# Mutating a nanobody against CsgE

A glutamate on a β-strand of CsgE, a curli production assembly/transport component from Flavobacterium, lay where the three binding loops of a nanobody met. The structures and binding effects described here are model predictions, and experiments might show something different.

Target sequence: MRGIITDDTKTKMGKDFYDRYYYKYNDIGINADKIVTIGEEYSFARNTAITVSIDNEVIYEFLARPDDEFLDAVAEESVNATFTYLKEKEKERKYFTQY

Starting nanobody: EVQLLESGGGEVQPGGSLRLSCAASGFTLSTYSTSWYRQAPGKQREWVSTIFGTGSVSYAESVKGRFTISRDNAKNTLYLQMSSLRAEDTAVYYCAAKDLSEGPFNPLYLSDGAYWGQGTLVTVKP

Co-folded model of the target and the binder:
Amino acid sequence: MRGIITDDTKTKMGKDFYDRYYYKYNDIGINADKIVTIGEEYSFARNTAITVSIDNEVIYEFLARPDDEFLDAVAEESVNATFTYLKEKEKERKYFTQY
Amino acid sequence: EVQLLESGGGEVQPGGSLRLSCAASGFTLSTYSTSWYRQAPGKQREWVSTIFGTGSVSYAESVKGRFTISRDNAKNTLYLQMSSLRAEDTAVYYCAAKDLSEGPFNPLYLSDGAYWGQGTLVTVKP
Repeated sequence: MRGIITDDTKTKMGKDFYDRYYYKYNDIGINADKIVTIGEEYSFARNTAITVSIDNEVIYEFLARPDDEFLDAVAEESVNATFTYLKEKEKERKYFTQY
Repeated sequence: EVQLLESGGGEVQPGGSLRLSCAASGFTLSTYSTSWYRQAPGKQREWVSTIFGTGSVSYAESVKGRFTISRDNAKNTLYLQMSSLRAEDTAVYYCAAKDLSEGPFNPLYLSDGAYWGQGTLVTVKP
């Protein structure tokens, strides 16, 4: 079982981001044994924050906007951030397990 | 106007503990994603831990289980409780805050739209 992307969003806009992330994630062919979670949280100021988490570690966060170009941009950036994070985790595991 | 001021650094023996503080002024810390970074001499600045705007927390693998990030909203202050300190934890520790209205937050690539403190030195003696 490889890469699972869990949809924990609560709004149509959150689901919209999830769909964009999902397609971009699969397009670049990330091969990792990690669970990605797309989360959504309201704040007191009625702003919705969307998070991308890998194995319960948040790696990317933004305030959602009902703007297709913005949602597409943050989806692309967050998939790239996922890839970077997975590369850095692999590097860290080597350094801390070798002695 | 916006200021972050770290404190609590010092010298400590291996296995010891310290608590770092980062007092914010000119903005409300709880509406920002707030982080600790560190930079050892001759090394690149390295992410340590974040409290995200959602309230979720994350840690670098090298500090997980030893460091705890927290925030006191009444005091507008971010903390880093460090325990089981090791020589490799020796660094200048910086706090940073990202306003999500200025764009997305990626802790591993924090180059734009963040406010930084001036740092506090932690030295773990051999």

Residues are numbered sequentially along each chain, with no antibody scheme. The glutamate, target E61, formed hydrogen bonds with binder S33 in CDR1 and with the backbone of CDR2 and CDR3. The nanobody also covered the neighboring strand residues, target V58 to L63, and reached Y85 and K89 in a helical part of the target. Each design below was made from and compared with the best so far, called the working design.

## F52Y

The predicted consequence of F52Y was weaker binding. In CDR2, F52 had packed against target V58 and E61. Tyrosine adds only a hydroxyl, yet the variant could not be placed reliably on the target. A polar ring tip may have been hard to accommodate, but there were no new contacts to confirm this. F52 stayed.

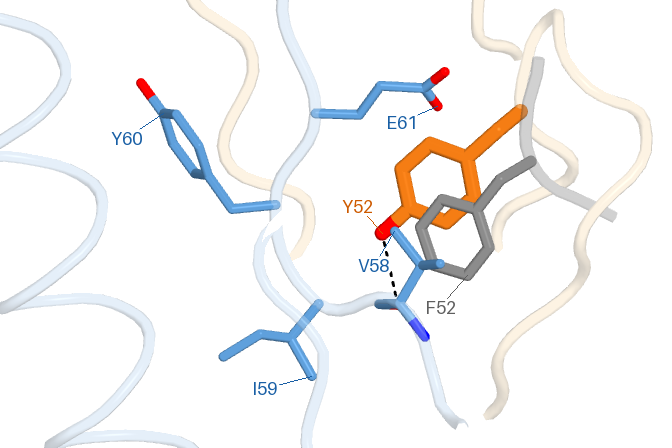
F52Y, with the old side chain in gray, the new one in orange and target V58, I59, Y60 and E61 in blue. Here and below, any dashes link polar atoms that lie close in one sampled model; some don't hold up in repeat predictions, and the text doesn't count them.

## G53T

G53T was worth a look, because it greatly improved predicted binding. This CDR2 glycine had reached target E61 only through a backbone hydrogen bond. Threonine kept that bond, added one from its hydroxyl and packed against the glutamate, while binder L100 gained contact with target F62. A hydroxyl is a good donor to a carboxylate, which plausibly explained the gain. The variant became the working design.

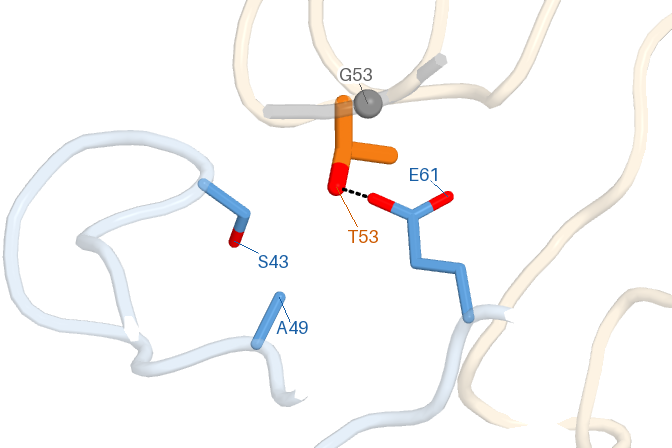
G53T beside target S43, A49 and E61.

## S56F and L100F

The short version for S56F with L100F was likely worse binding. In CDR2, S56 had only grazed target V58, whereas F56 lay against target I59, Y60 and E61. In CDR3, position 100 left target E61, F62 and L63 for E77, and the nanobody sat differently on the target. The added bulk may not have fitted the original arrangement, but neither mutation could be blamed alone. Both were dropped.

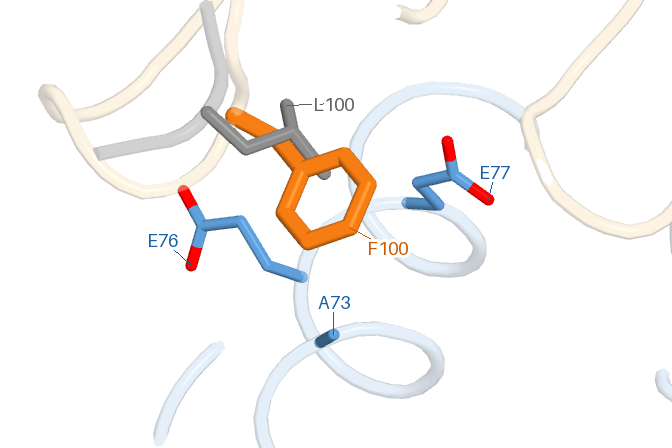
L100F near target A73, E76 and E77, with the old binder laid onto the new pose.

## F105V

For F105V, the model indicated essentially unaltered binding. This CDR3 residue formed a backbone-to-backbone hydrogen bond with target E61, as did valine, so the ring appeared dispensable. Elsewhere, binder T54 gained a backbone bond to that glutamate, binder S33 lost its bond to it, and binder P104 lost contact with target V74. The working design was unchanged.

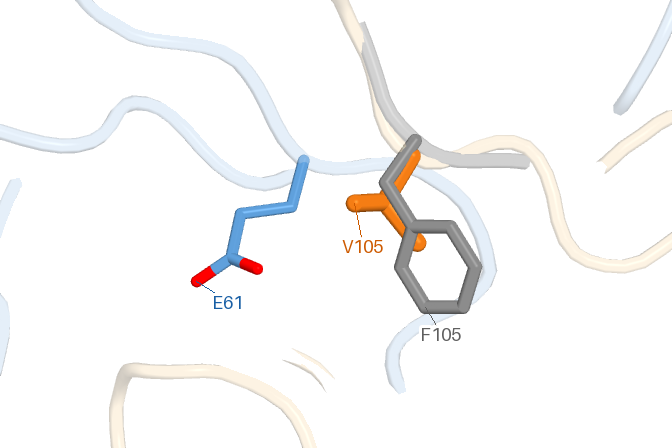
F105V beside target E61.

## T31S

The predicted consequence of T31S was that binding held. In CDR1, T31 had rested against target F44, and serine, lacking the methyl group, only brushed it. That packing apparently contributed little. T31 was retained.

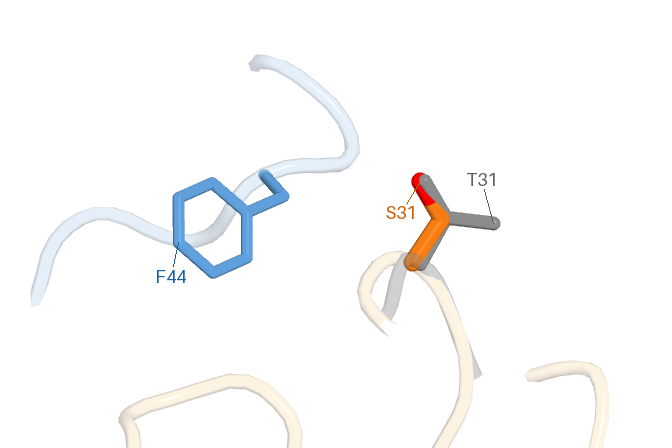
T31S beside target F44.

## T53V

T53V merited a look, because it impaired predicted binding. Valine resembles threonine in shape but has a methyl in place of the hydroxyl. It preserved the backbone bond to target E61 while losing the side-chain bond and the packing. Among other shifts, binder T54 gained a backbone bond to that glutamate and binder Y59 lost one to target E57. The comparison suggested that the hydroxyl mattered, and T53 stayed.

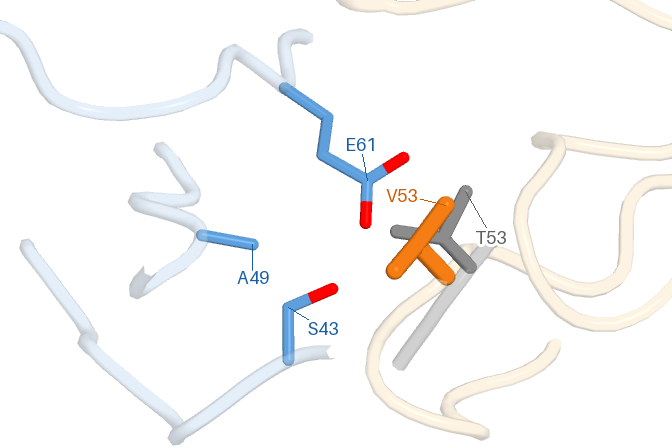
T53V beside target S43, A49 and E61.

## S58A

In short, S58A meant likely much worse binding. The hydroxyl of S58, in CDR2, had bonded to the backbone of target V58, and alanine made no lasting contact. Binder T53 also lost its packing against target E61, and binder Y59 its bond to target E57, although binder P107 gained contact with target I59. The serine probably helped hold CDR2 along the strand, and it was kept.

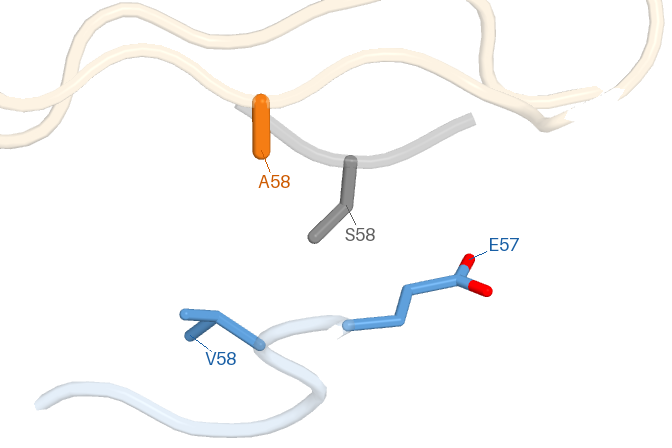
S58A beside target E57 and V58.

## L100K

Model output for L100K showed severely impaired binding. The CDR3 leucine had lain against target E61, F62 and L63, but with lysine no dependable binding arrangement emerged. A positive charge might seem attractive near a glutamate, yet the cost of partly burying it and giving up leucine's packing may have been greater. L100 remained.

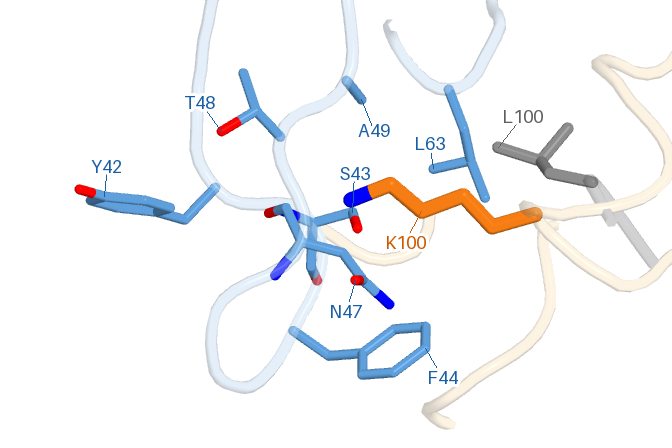
L100K laid onto the earlier design's pose, near target S43, F44, A49 and L63.

## F105V and P107V

The predicted consequence of pairing F105V with P107V was stronger binding. V105 kept the backbone bond to target E61. Further along CDR3, P107 had scarcely reached target I59, whereas V107 packed against it and formed a backbone-to-backbone hydrogen bond. Proline lacks an amide hydrogen, so replacing it can let a loop pair with a strand.

Binder T53 also gained a bond to target S43 and contact with target F44, and the shifts at binder S33, T54 and P104 seen with F105V recurred. Because F105V alone had been neutral, P107V probably supplied the benefit, at least in this pairing. Both entered the working design.

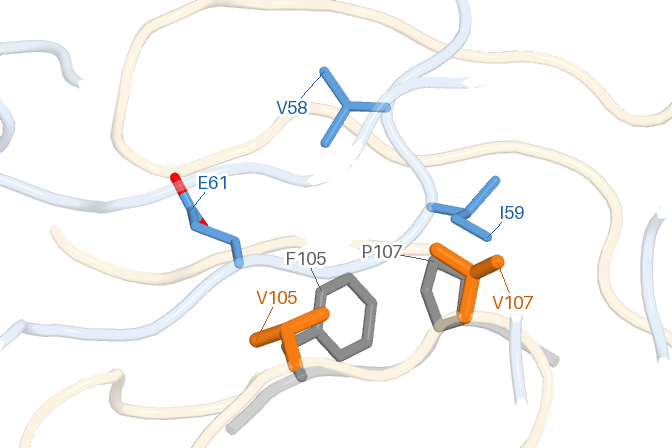
F105V and P107V beside target V58, I59 and E61.

## S58V

S58V deserved a look, because it sharply weakened predicted binding. Serine had bonded to target E57 and the backbone of target V58. The valine side chain could do neither, and it instead met target F70 in a different binding arrangement. As with alanine, loss of the hydroxyl was the likely cause. S58 stayed.

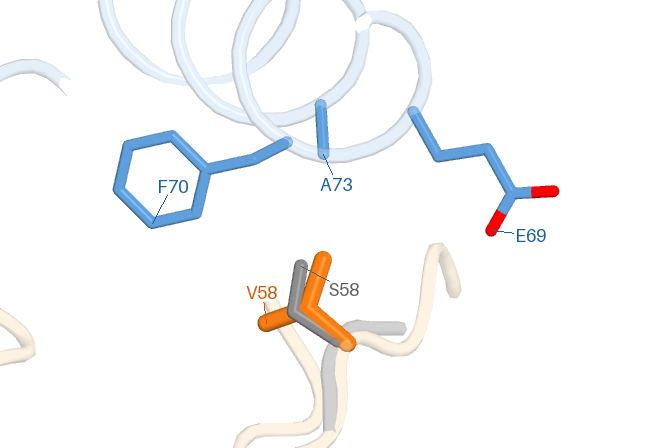
S58V near target E69, F70 and A73, with the old binder laid onto the new pose.

## S33D and L100I

The short version for S33D with L100I was likely far worse binding. Binder S33 had lightly touched target E61, while binder L100 had covered target E61, F62 and L63. The variant had no reliable placement. Aspartate may have repelled the glutamate, or β-branched isoleucine may have fitted poorly, but the effects could not be separated. Neither mutation was kept.

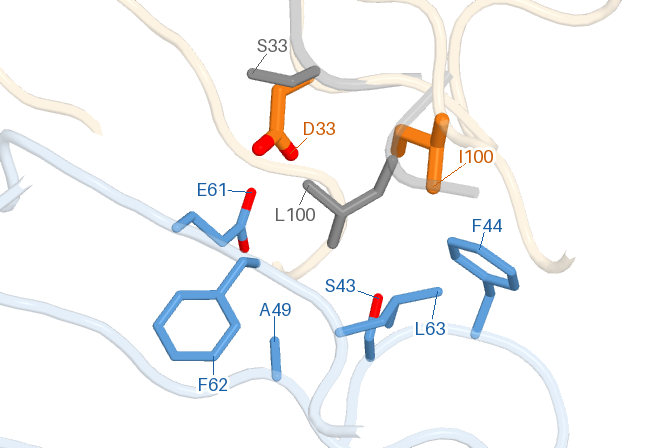
S33D and L100I laid onto the earlier design's pose, near target F44, E61, F62 and L63.

## T53V again

For T53V in the updated working design, the model indicated impaired binding. Threonine now bonded to target S43 and E61 and packed against target F44 and E61. Valine retained only the backbone bond to the glutamate, and a new bond to it from binder T54 apparently did not compensate. T53 again stayed.

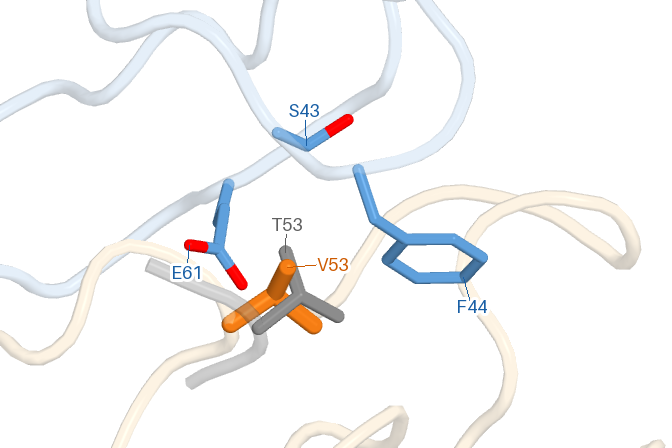
T53V beside target S43, F44 and E61.

## S33V

The predicted consequence of S33V was little change in binding. Serine and valine both merely skimmed target E61, and binder T54 lost its backbone bond to that residue without evident cost. This CDR1 position seemed to accept either small, uncharged side chain. S33 was retained.

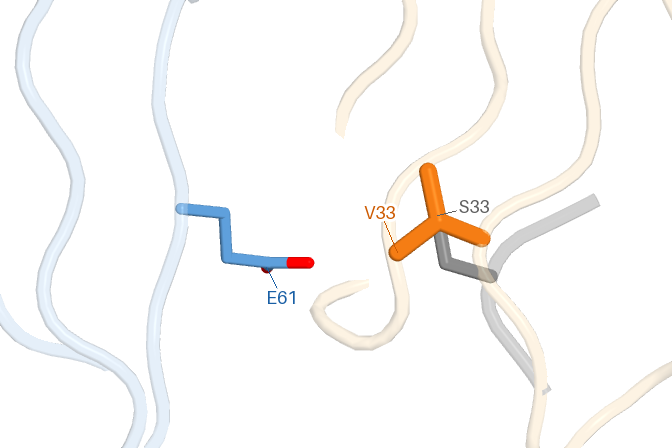
S33V beside target E61.

## T54I

T54I was worth a look, because it improved predicted binding. At this CDR2 position, isoleucine preserved the packing against target E41 and the backbone bond to target E61, and also reached target T51. The larger nonpolar side chain probably covered more of the strand surface. I54 joined the working design.

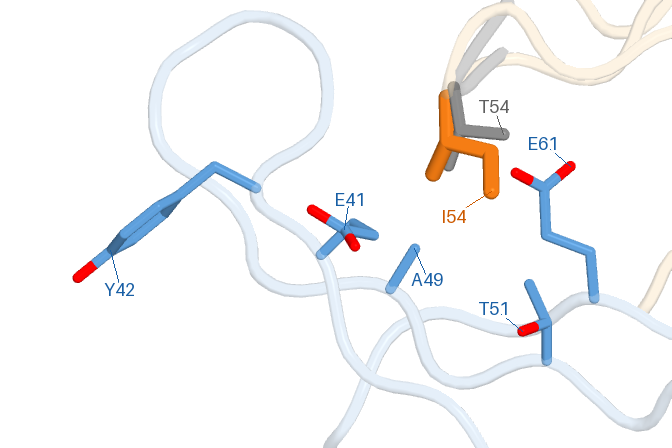
T54I among target E41, Y42, A49, T51 and E61.

## S33V again

In brief, repeating S33V likely left binding unchanged. Valine, like serine, made only glancing contact with target E61, and this time nothing shifted elsewhere. The mutation was not carried forward.

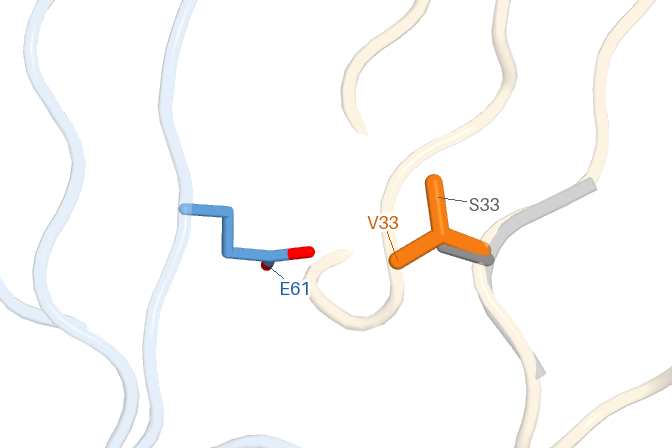
S33V beside target E61.

## L108N

Model output for L108N showed about the same binding. In CDR3, leucine had rested on the helical target residues A81, T84 and Y85. Asparagine kept the T84 contact and bonded to the backbone of A81, so a polar interaction may have offset the lost packing. L108 stayed.

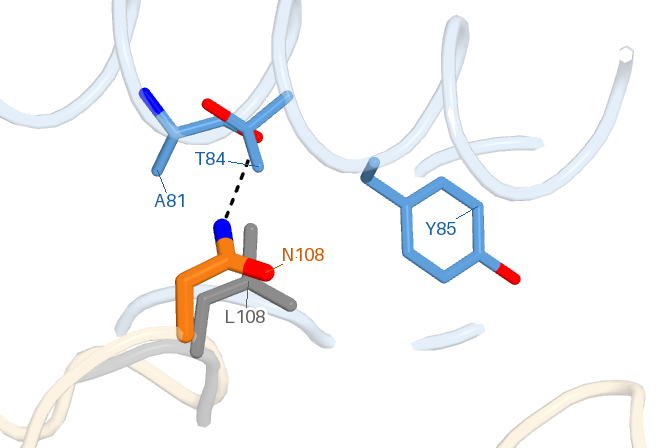
L108N beside target A81, T84 and Y85.

## The final design

The best design overall carried G53T, T54I, F105V and P107V. It was predicted to bind far better than the start, and its interface was modelled with confidence.

Final nanobody: EVQLLESGGGEVQPGGSLRLSCAASGFTLSTYSTSWYRQAPGKQREWVSTIFTIGSVSYAESVKGRFTISRDNAKNTLYLQMSSLRAEDTAVYYCAAKDLSEGPVNVLYLSDGAYWGQGTLVTVKP

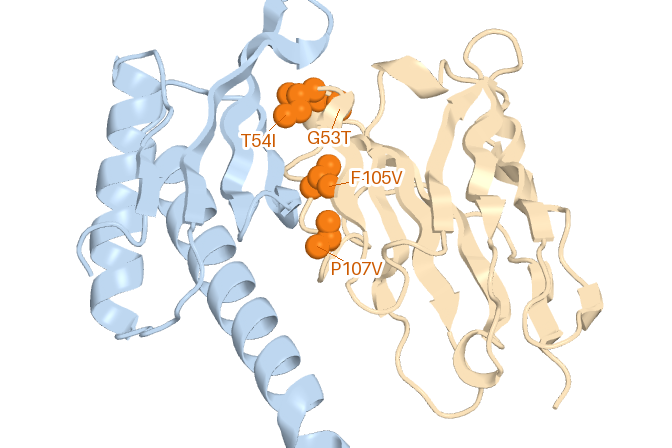
The whole final complex, with the target in pale blue, the binder in pale orange and side chains that differ from the start as orange spheres.

## What CsgE wanted from a binder

The predictions favored a binder that followed the target strand from E57 to L63 with hydrogen bonds and flanked them with nonpolar packing. In CDR2, that meant small hydroxyl-bearing side chains, with threonine at 53 for target E61 and serine at 58 for target E57 and V58. Phenylalanine at 52 and isoleucine at 54 packed alongside. In CDR3, it meant leucine at 100 and backbone pairing from 105 and 107 to target E61 and I59. Either phenylalanine or valine served at 105, while valine appeared preferable to proline at 107.

Binder positions 31, 33 and 108 tolerated serine, valine and asparagine, respectively. The predictions disfavored removing the hydroxyl at 53 or 58, adding one at 52, or placing lysine at 100. They also disfavored S56F with L100F and S33D with L100I, although those mutations were judged only as pairs.